Target, a ferredoxin from Bacteroidota: MINITIIDQDNNEHKIELDENCGLNLMEVCKTNDIDVEGVCGGMALCATCHCLVESNHKLEKKQDAEIAMLNQCFNLEKNSRLSCQIQVSKEIDGLNIRLIGDY

Starting nanobody: QVKLEESGGGLVQAGGSLRLSCAASGSIFTLLWMGWFRQAPGKEREFVADIRGIRGITYYADSVKGRFTIYRDNYKNTVYLQMNSLKPEDTAVYYCNAYDLADEEDYWGQGTQVTVSS

Backbone model:
């Protein structure tokens, strides 16, 4: 079991306990916990609505070309920007803090 | 490797204008975040302005807002800093900066001196 923190667009904090082998990405975790996320692209890194900021000190998996291309189209892009659909649940993300931005 | 070549620095009277240029090579220009930092004698290097992403969204330090304008020419792989209404406190070495989101690396130019006389 791992613990992550998700700060939604209303600045509400969600502390979530997860099975590290659940097979979900963080966009899917938000949906299963009724946290408002507009991940209509199904985790293909085709939608900027998954835009989040990683606010903890983790070394995440390297961004793939599709994620980089989509991030470069975002309005509120920061060096700690990721797409939540591209972050897989694993034991390596235990203690992860993310802030949902969206890009509307 | 990204290589940056700055130009356009010099001596100017207060209230005057200068335009800095920075030409980039060695990467896909539109994937680079391009910007300017400056360092005055005895001070830390500080952010001035940058331009990010394919949309070209611009950001400015509060101290230069309304006086400086950053823009780019994607055909020349060059970013510009138009500096108007210059003040003596703008005196510094100005460094071009590029950040490559893909490799998460910062690249720096050699610097160009800007001196604003009263």
């Amino acid at each position: 079991m791992i613990n992550i923190t998700i700060i939604d667009q209303d600045n509400n904090e969600h502390k979530i306990e997860l099975d590290e082998n659940c097979g979900l990405n963080l966009m899917e975790v938000c949906k299963t916990n009724d946290i408002d996320v507009e991940g209509v692209c199904g985790g293909m890194a085709l939608c900027a609505t998954c835009h989040c900021l990683v606010e903890s000190n983790h070394k995440l998996e390297k961004k793939q070309d599709a994620e980089i291309a989509m991030l470069n189209q975002c309005f509120n892009l920061e060096k700690n920007s990721r797409l939540s659909c591209q972050i897989q649940v694993s034991k390596e993300i235990d203690g992860l803090n993310i802030r949902l931005i969206g890009d509307y | 490797q990204v290589k940056l070549e700055e130009s356009g620095g010099g001596l100017v009277q207060a209230g005057g204008s200068l335009r800095l240029s920075c030409a980039a090579s060695g990467s896909i220009f539109t994937l680079l975040w391009m910007g300017w930092f400056r360092q005055a004698p005895g001070k830390e290097r500080e952010f001035v302005a940058d331009i990010r992403g394919i949309r070209g969204i611009t950001y400015y330090a509060d101290s230069v807002k309304g006086r400086f304008t950053i823009y780019r020419d994607n055909y020349k792989n060059t970013v510009y800093l138009q500096m108007n209404s210059l003040k003596p406190e703008d005196t510094a070495v100005y460094y071009c900066n590029a950040y490559d989101l893909a490799d998460e690396e910062d690249y720096w130019g050699q610097g160009t001196q800007v001196t604003v006389s009263s």

The site on the target combines helical residues (Asp65, Ile68, Leu71, Asn72 and Gln73) with loop residues (Lys62, Lys63 and the stretch from Cys74 to Lys79). The nanobody, our binder, reaches it with all three CDR loops. Residues are numbered sequentially along each chain, with no antibody numbering scheme. Every structure and every effect on binding here is computed, and none is measured.

The starting design is the first lead. Design 1 makes D100N/L101F in CDR3, where Asp100 has no steady contact and Leu101 only grazes the target's Lys63, Ile68, Leu71 and Asn72. Would you estimate that this improves, impairs or maintains binding?

Prediction: Likely improves, and design 1 becomes the current lead. Phe101 packs against the target's Lys63, Ile68, Leu77 and Lys79, and the binder's Leu32 now meets Asn72. The larger ring may fill the space better, but Asn100, though it makes no steady contact, removes a charge and could also contribute.

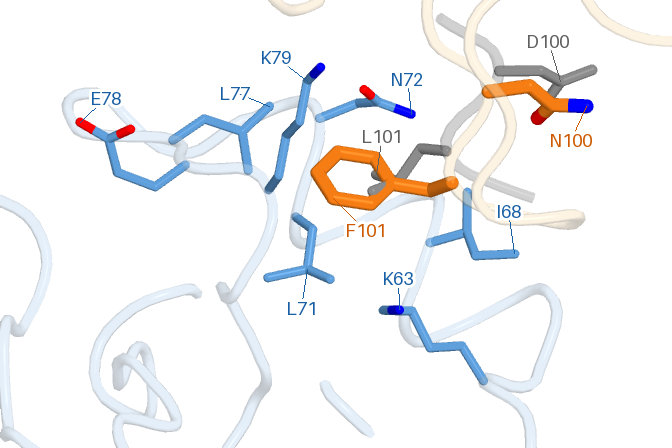
D100N/L101F near the target's Lys63, Ile68, Leu77 and Lys79, with old side chains gray, new ones orange and target residues blue. These views use one predicted model apiece and draw its polar contacts as dashes; the description keeps to bonds found in a majority of the models.

Design 2 makes Y99N in CDR3, where the tyrosine rests against the target's Lys79. Does this favor binding or disfavor it?

Prediction: Disfavors it, and no reliable pose emerges. Lysine carries its charge on a long hydrocarbon stem, which short, polar asparagine is probably ill suited to cover.

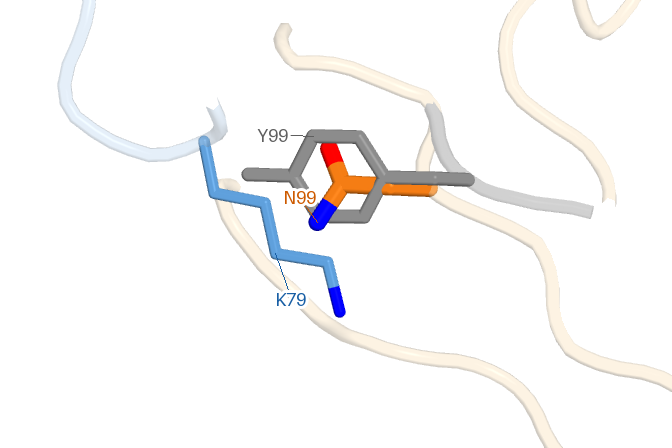
Y99N beside the target's Lys79.

Design 3 makes Y99L/F101L, replacing the ring on the target's Lys79 and the ring on Lys63, Ile68, Leu77 and Lys79. How would it fare against the current lead?

Prediction: Likely on par, so the lead stays. Leu99 still packs on Lys79, while Leu101 touches Ile68 and Leu77 and hydrogen-bonds to Lys63 through its backbone. Nonpolar side chains without rings seem adequate here, at least as a pair.

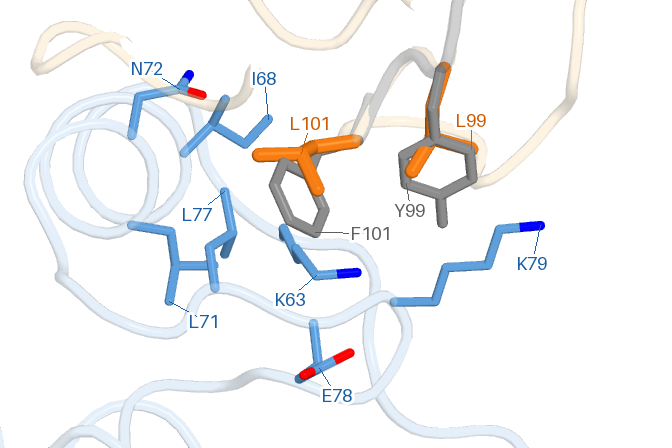
Y99L/F101L near the target's Lys63, Ile68, Leu77 and Lys79.

Design 4 makes Y99M, again replacing the tyrosine that lies on the target's Lys79. Is it a poorer binder than the current lead?

Prediction: No, it is expected to bind better, and it takes the lead. Met99 keeps the Lys79 contact. The binder's Thr30 now reaches Ile68 and its Leu32 reaches Ile68 and Leu71, while Phe101 stops packing on Lys63 and Ile68. Flexible methionine may let CDR1 settle against the helix.

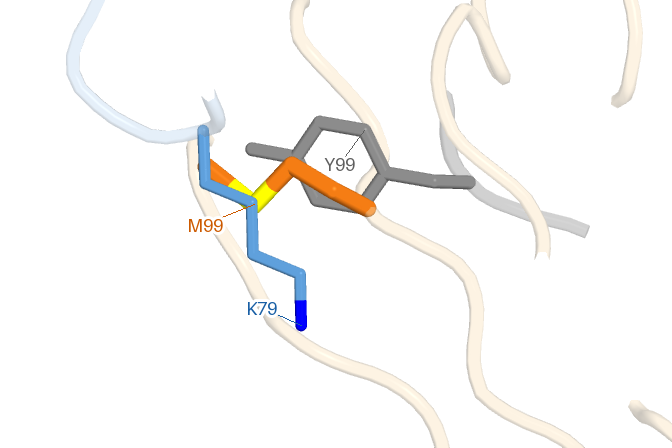
Y99M beside the target's Lys79.

Design 5 makes I54S in CDR2. Ile54 packs on the target's Asn72 and Gln73 and hydrogen-bonds to Asn72 through its backbone. Should we expect it to keep, gain or lose binding?

Prediction: Likely to keep it, and design 4 remains the lead. Ser54 preserves the backbone bonds and adds hydrogen bonds to Gln73 and the Asn72 backbone. At this polar spot, those bonds apparently make up for the lost packing.

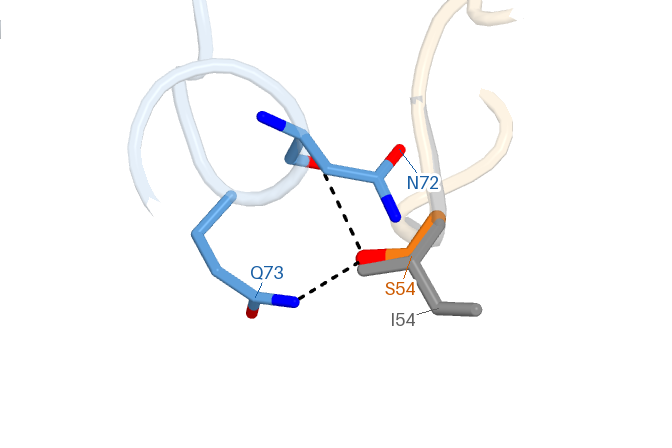
I54S beside the target's Asn72 and Gln73.

Design 6 makes R52P/I57Y in CDR2. Arg52 packs on the target's Leu77, hydrogen-bonds to its backbone and forms a salt bridge with Glu78, while Ile57 just brushes Phe75. Does the pair improve, impair or maintain binding?

Prediction: Likely improves, making this the current lead. Pro52 has no steady contact, but Tyr57 packs on the target's Asn76 and hydrogen-bonds to it. The pose shifts: the binder's Asp50 pairs with Lys79, Arg55 meets Asn72 and Leu31 meets Ile68, while Thr30 and Leu32 give up their contacts with Ile68, and Leu32 also with Leu71. The new arrangement seems to outweigh the loss of the arginine, though neither mutation can be credited alone.

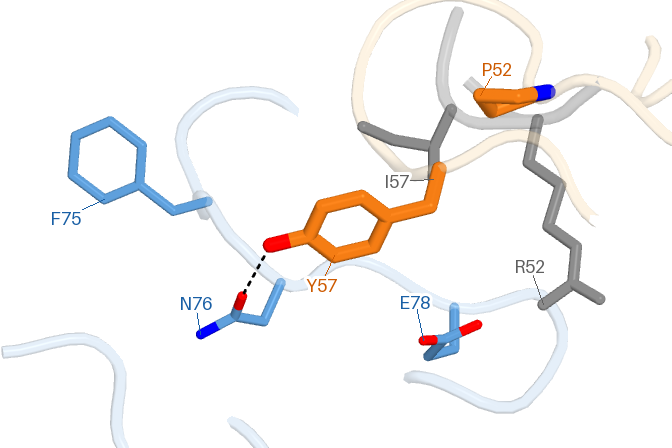
R52P/I57Y near the target's Phe75, Asn76 and Glu78, with the old binder laid onto the new pose.

Design 7 makes W33F/Y57I/M99Y. Trp33, in CDR1, lies across the target's Leu77, Glu78 and Lys79, Tyr57 bonds to Asn76, and Met99 touches Lys79. Is binding favored or disfavored?

Prediction: Strongly disfavored, so design 6 stays. Phe33 and Tyr99 keep their predecessors' partners, but Ile57 has no steady contact. Despite some new contacts elsewhere, the binder's Asp50 loses Lys79 and its Ile54 and Arg55 stop packing on Asn72. A loosened CDR2 may be part of the cost.

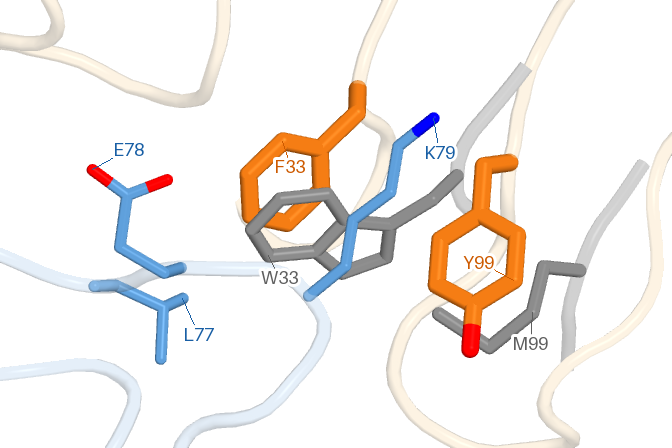
W33F and M99Y near the target's Leu77, Glu78 and Lys79.

Design 8 makes W33E, replacing the tryptophan that spans the target's Leu77, Glu78 and Lys79. How would it compare with the current lead?

Prediction: Likely far worse, with no dependable pose. Glutamate might seem a partner for Lys79, but it would probably put a negative charge against Leu77 and Glu78 while removing a broad packing surface.

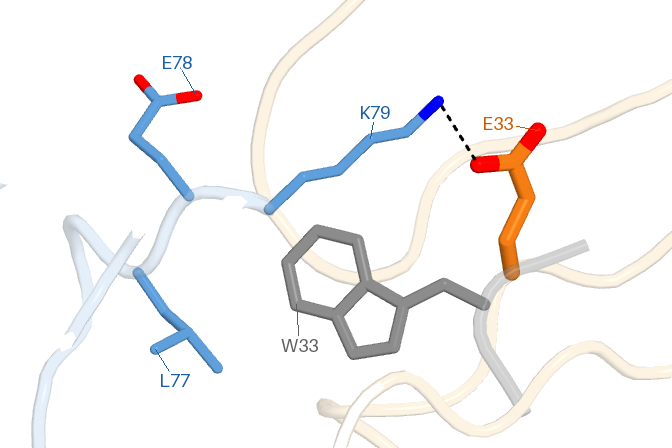
W33E near the target's Leu77, Glu78 and Lys79.

Design 9 makes P52R/M99Y, restoring two starting residues. Pro52 has no steady partner, and Met99 packs on the target's Lys79. Is this a poorer binder than the current lead?

Prediction: Yes, it is expected to be poorer. Arg52 regains Glu78 and the Leu77 backbone, and Tyr99 covers Lys79. However, the pose shifts, and the contacts of the binder's Leu31 with Ile68, Asp50 with Lys79 and Arg55 with Asn72 disappear. The recovered bonds seem not to repay those losses.

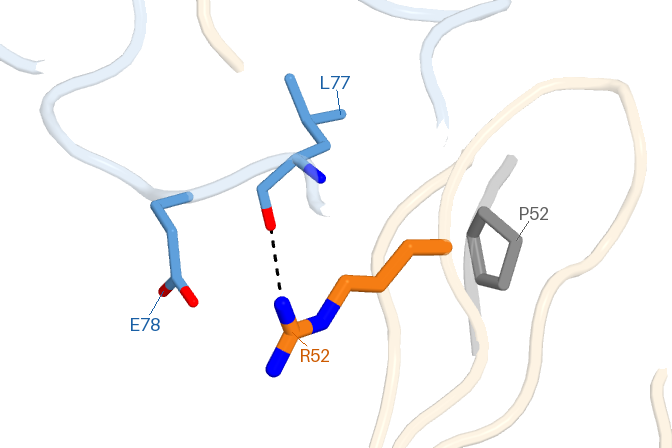
P52R near the target's Leu77 and Glu78, with the old binder laid onto the new pose.

Design 10 makes W33F/Y57I, changing the residue over the target's Leu77, Glu78 and Lys79 and the one bonded to Asn76. Will it keep, gain or lose binding?

Prediction: Likely to lose binding. Phe33 touches the same stretch, Ile57 only skims Phe75, and the binder's Arg55 no longer packs on Asn72 or Leu77. Isoleucine cannot replace the tyrosine's hydrogen bond, which may matter, but the two effects are not separated here.

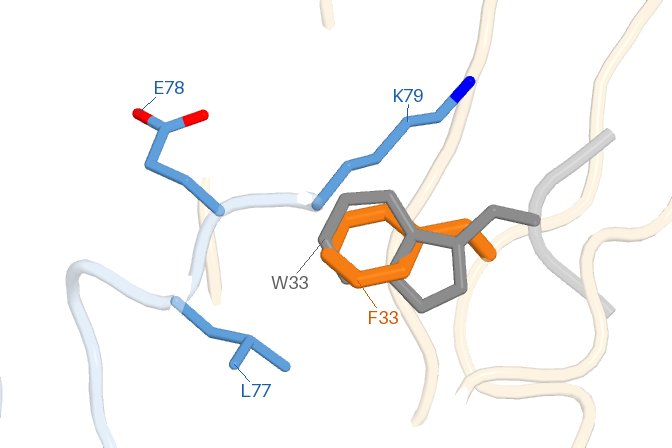
W33F near the target's Leu77, Glu78 and Lys79.

Design 11 makes M99Y alone, where methionine packs on the target's Lys79. What is your estimate: improved, impaired or maintained binding?

Prediction: Likely much impaired, and the complex cannot be placed with confidence. Tyrosine was accommodated in earlier leads, so the trouble is probably context: the pose adopted with Pro52 and Tyr57 may suit a flexible chain better than a rigid ring.

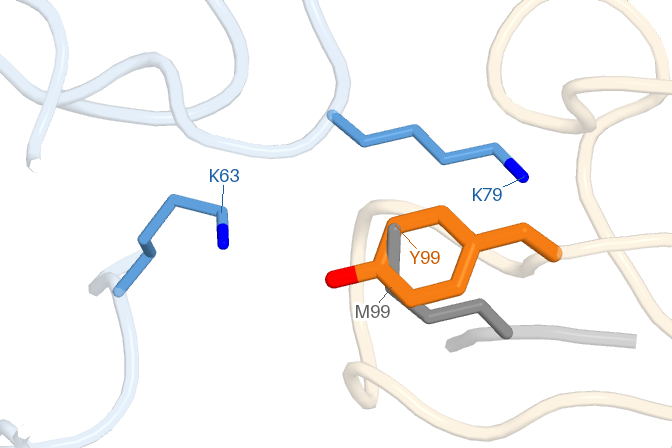
M99Y near the target's Lys63 and Lys79.

Design 12 makes W33F alone, at the position covering the target's Leu77, Glu78 and Lys79. Does it favor or disfavor binding?

Prediction: Disfavors it strongly. Phe33 keeps the same partners, and the visible loss is a salt bridge elsewhere, between the binder's Glu105 and the target's Lys59. The contacts do not explain so large a drop.

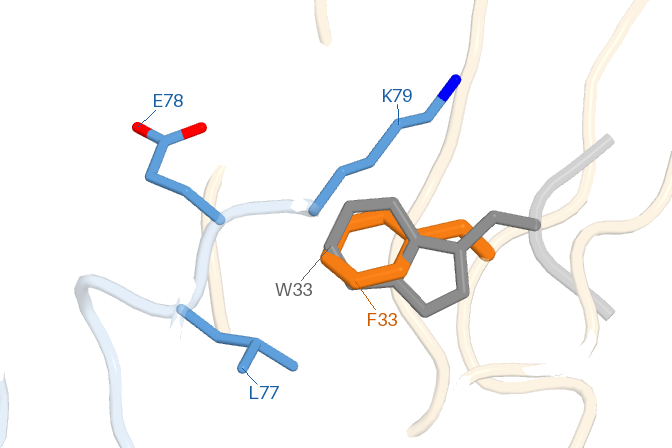
W33F beside the target's Leu77, Glu78 and Lys79.

Design 13 combines W33F/M99Y. Both old residues touch the target's Lys79, and Trp33 also covers Leu77 and Glu78. How would this fare relative to the current lead?

Prediction: Likely far worse. Both new rings keep those contacts and the binder's Phe101 reaches Ser81, but its Leu31 leaves Ile68 and its Ile54 and Arg55 stop packing on Asn72. Neither mutation rescues the other, and the hold on the helix appears to suffer.

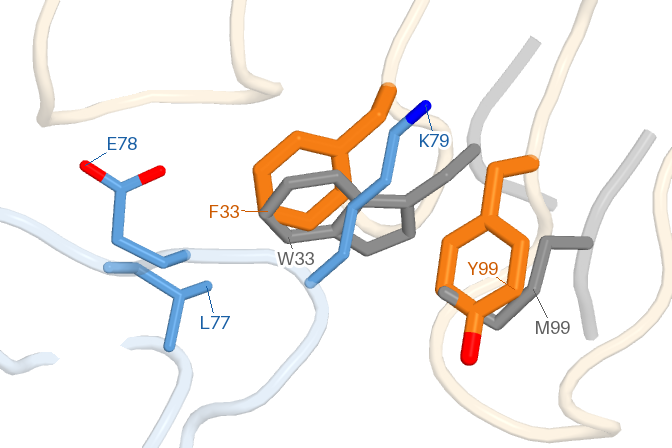
W33F/M99Y near the target's Leu77, Glu78 and Lys79.

Design 14 makes F101E/A102P in CDR3. In the current lead, Phe101 packs on the target's Lys63, Leu71, Leu77 and Lys79, Ala102 touches Lys62, and both hydrogen-bond to Lys63 through their backbones. Is the variant a poorer binder?

Prediction: Yes, likely much poorer, with no trustworthy pose. Glutamate would bring a charge among leucines, while proline restricts the loop and lacks a backbone NH for hydrogen bonding. Either could be responsible.

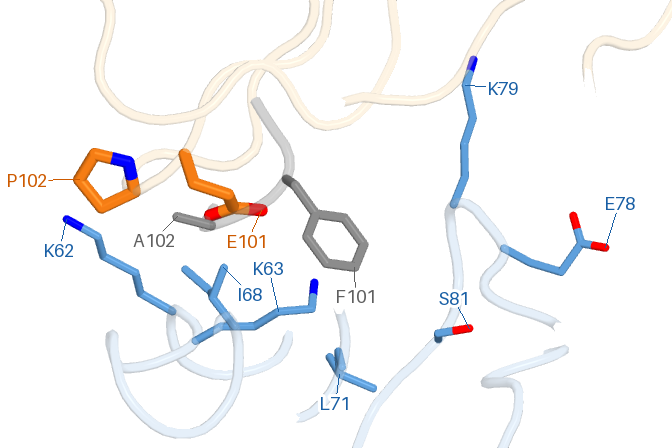
F101E/A102P near the target's Lys62, Lys63, Leu71 and Lys79, with the variant laid onto the earlier design's pose.

Design 15 makes P52R alone, replacing a proline with no steady target contact. Is it expected to keep, gain or lose binding?

Prediction: Likely to lose a great deal, and no convincing pose is found. Arg52 and Met99 coexist in design 4, which differs only in having Ile57. The value of arginine here therefore seems to depend on its neighbors.

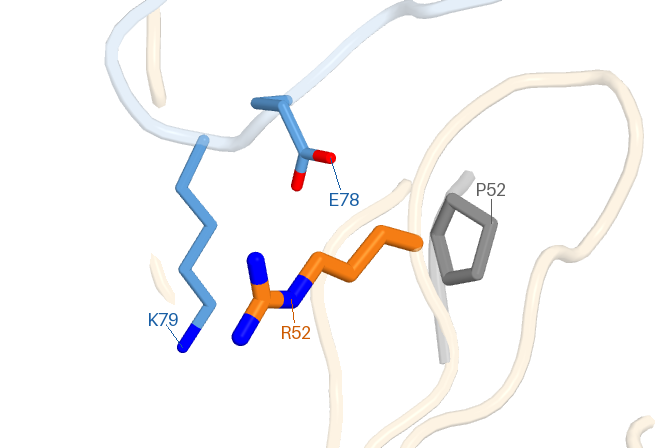
P52R near the target's Glu78 and Lys79, with the variant laid onto the earlier design's pose.

Design 16 makes D50W/Y59N in CDR2. Asp50 forms a salt bridge with the target's Lys79, and Tyr59 packs on Glu78 and hydrogen-bonds to it. Would binding improve, suffer or hold?

Prediction: Likely to suffer greatly. Trp50 packs on Lys79 but cannot pair with its charge, and Asn59 makes no steady contact. The binder's Ile54 and Arg55 also lose packing on Asn72. Giving up polar partners for both charged residues is a plausible cause.

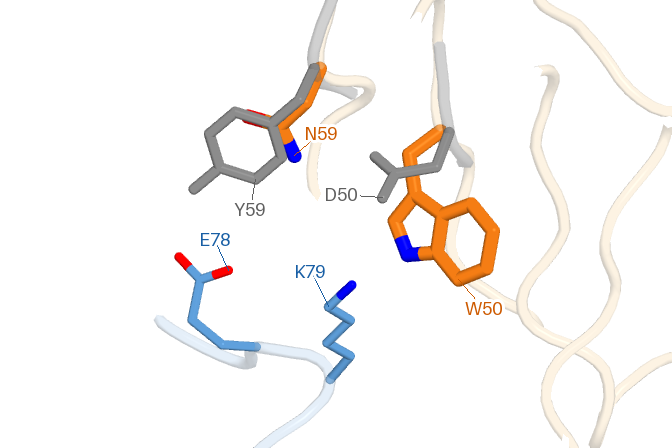
D50W/Y59N near the target's Glu78 and Lys79.

Design 17 makes W33E/I54S/Y57T. Trp33 covers the target's Leu77, Glu78 and Lys79, Ile54 packs on Asn72, and Tyr57 bonds to Asn76. Does this set favor binding or disfavor it?

Prediction: Disfavors it strongly, leaving the pose uncertain. W33E alone has a similar effect and is probably enough to explain this one, so we learn little about Ser54 or Thr57.

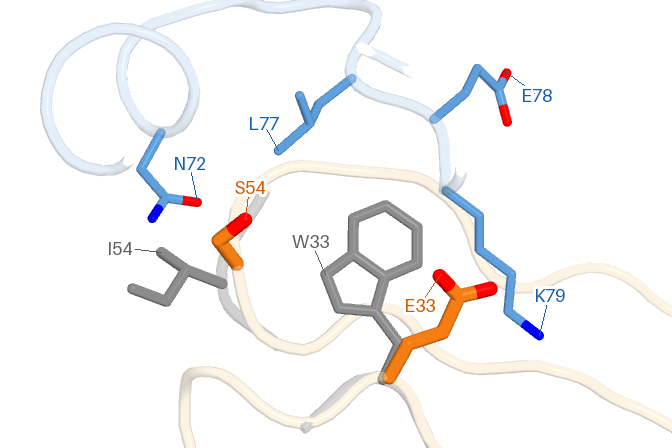
W33E and I54S near the target's Asn72, Leu77, Glu78 and Lys79, with the variant laid onto the earlier design's pose.

Design 18 makes W33M/P52R/M99Y. Trp33 lies on the target's Leu77, Glu78 and Lys79, Pro52 has no steady contact, and Met99 touches Lys79. How would it fare against the current lead?

Prediction: Likely better, and it replaces design 6 as the lead. Met33 covers the same stretch, Arg52 bonds to Glu78 and the Leu77 backbone, and Tyr99 packs on Lys79. The pose shifts, bringing the binder's Phe29 onto Asp65 and its Leu32 onto Ile68 and Leu71, at the cost of contacts made by its Leu31, Asp50 and Arg55. Design 9 differs only in having Trp33, so methionine makes the difference in this background, perhaps by flexing to let CDR1 approach the helix.

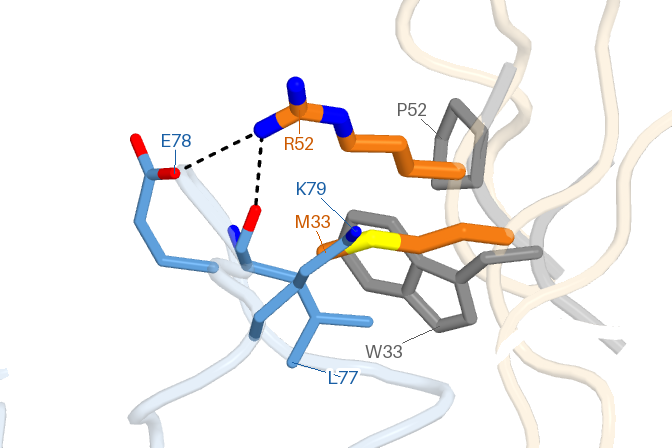
W33M and P52R near the target's Leu77, Glu78 and Lys79, with the old binder laid onto the new pose.

Design 19 makes R52F, where arginine bonds to the target's Leu77 backbone and forms a salt bridge with Glu78. Is it a poorer binder than the current lead?

Prediction: Yes, likely poorer, so the lead stays. Phe52 packs on Phe75 and Leu77 but can make neither polar interaction, and the binder's Phe29 loses Asp65 while its Met33 loses Lys79. In this pose, added nonpolar contact seems a poor exchange for the arginine's bonds.

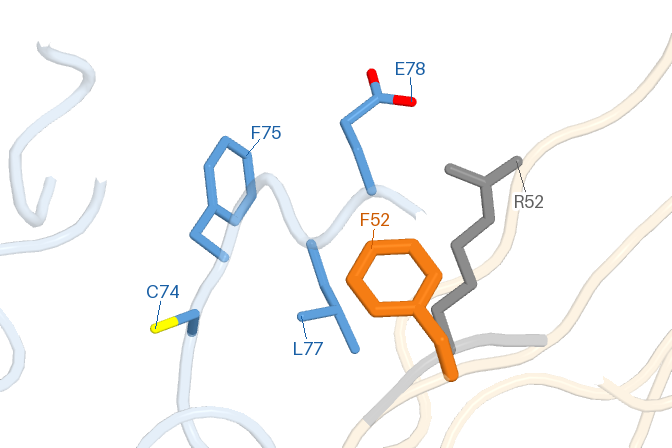
R52F near the target's Phe75, Leu77 and Glu78.

The best overall is design 18, which carries W33M/I57Y/D100N/L101F relative to the start. It has a confidently modelled interface and is predicted to bind far better than the starting nanobody.

Final sequence: QVKLEESGGGLVQAGGSLRLSCAASGSIFTLLMMGWFRQAPGKEREFVADIRGIRGYTYYADSVKGRFTIYRDNYKNTVYLQMNSLKPEDTAVYYCNAYNFADEEDYWGQGTQVTVSS

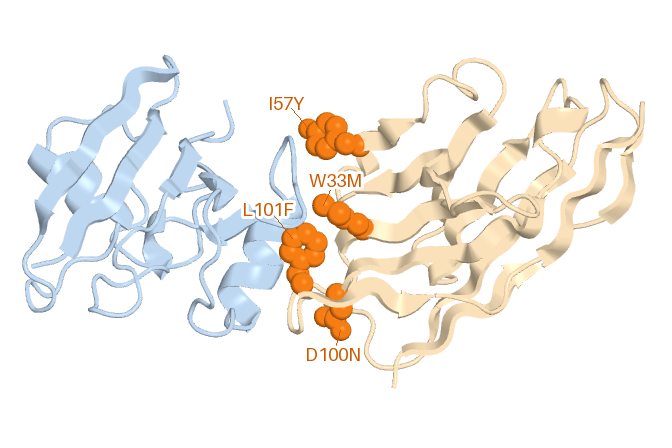
The final complex, with the target pale blue, the binder pale orange and side chains that differ from the start as orange spheres.

The predictions favor a binder that covers the target's Leu77, Glu78 and Lys79 with largely nonpolar side chains, here Met33, Tyr99 and Phe101. Charged partners surround that core: the binder's Arg52 pairs with Glu78, Glu104 with Lys63 and Asp106 with Lys79. On the helix, the binder's Phe29, Thr30 and Leu32 pack around Ile68, while the backbone at position 54 holds Asn72 and tolerates isoleucine or serine. The binder's Arg55 bonds to the Gln73 backbone, and Tyr57 rests on Phe75.

The predictions also favor choosing binder positions 33, 52, 57 and 99 together. With Tyr57 present, Trp33 does best with Pro52 and Met99, while Met33 does better still with Arg52 and Tyr99. They argue against glutamate or phenylalanine at 33, asparagine at 99, phenylalanine in place of Arg52, and the pairs F101E/A102P and D50W/Y59N, each in the setting where it was tried.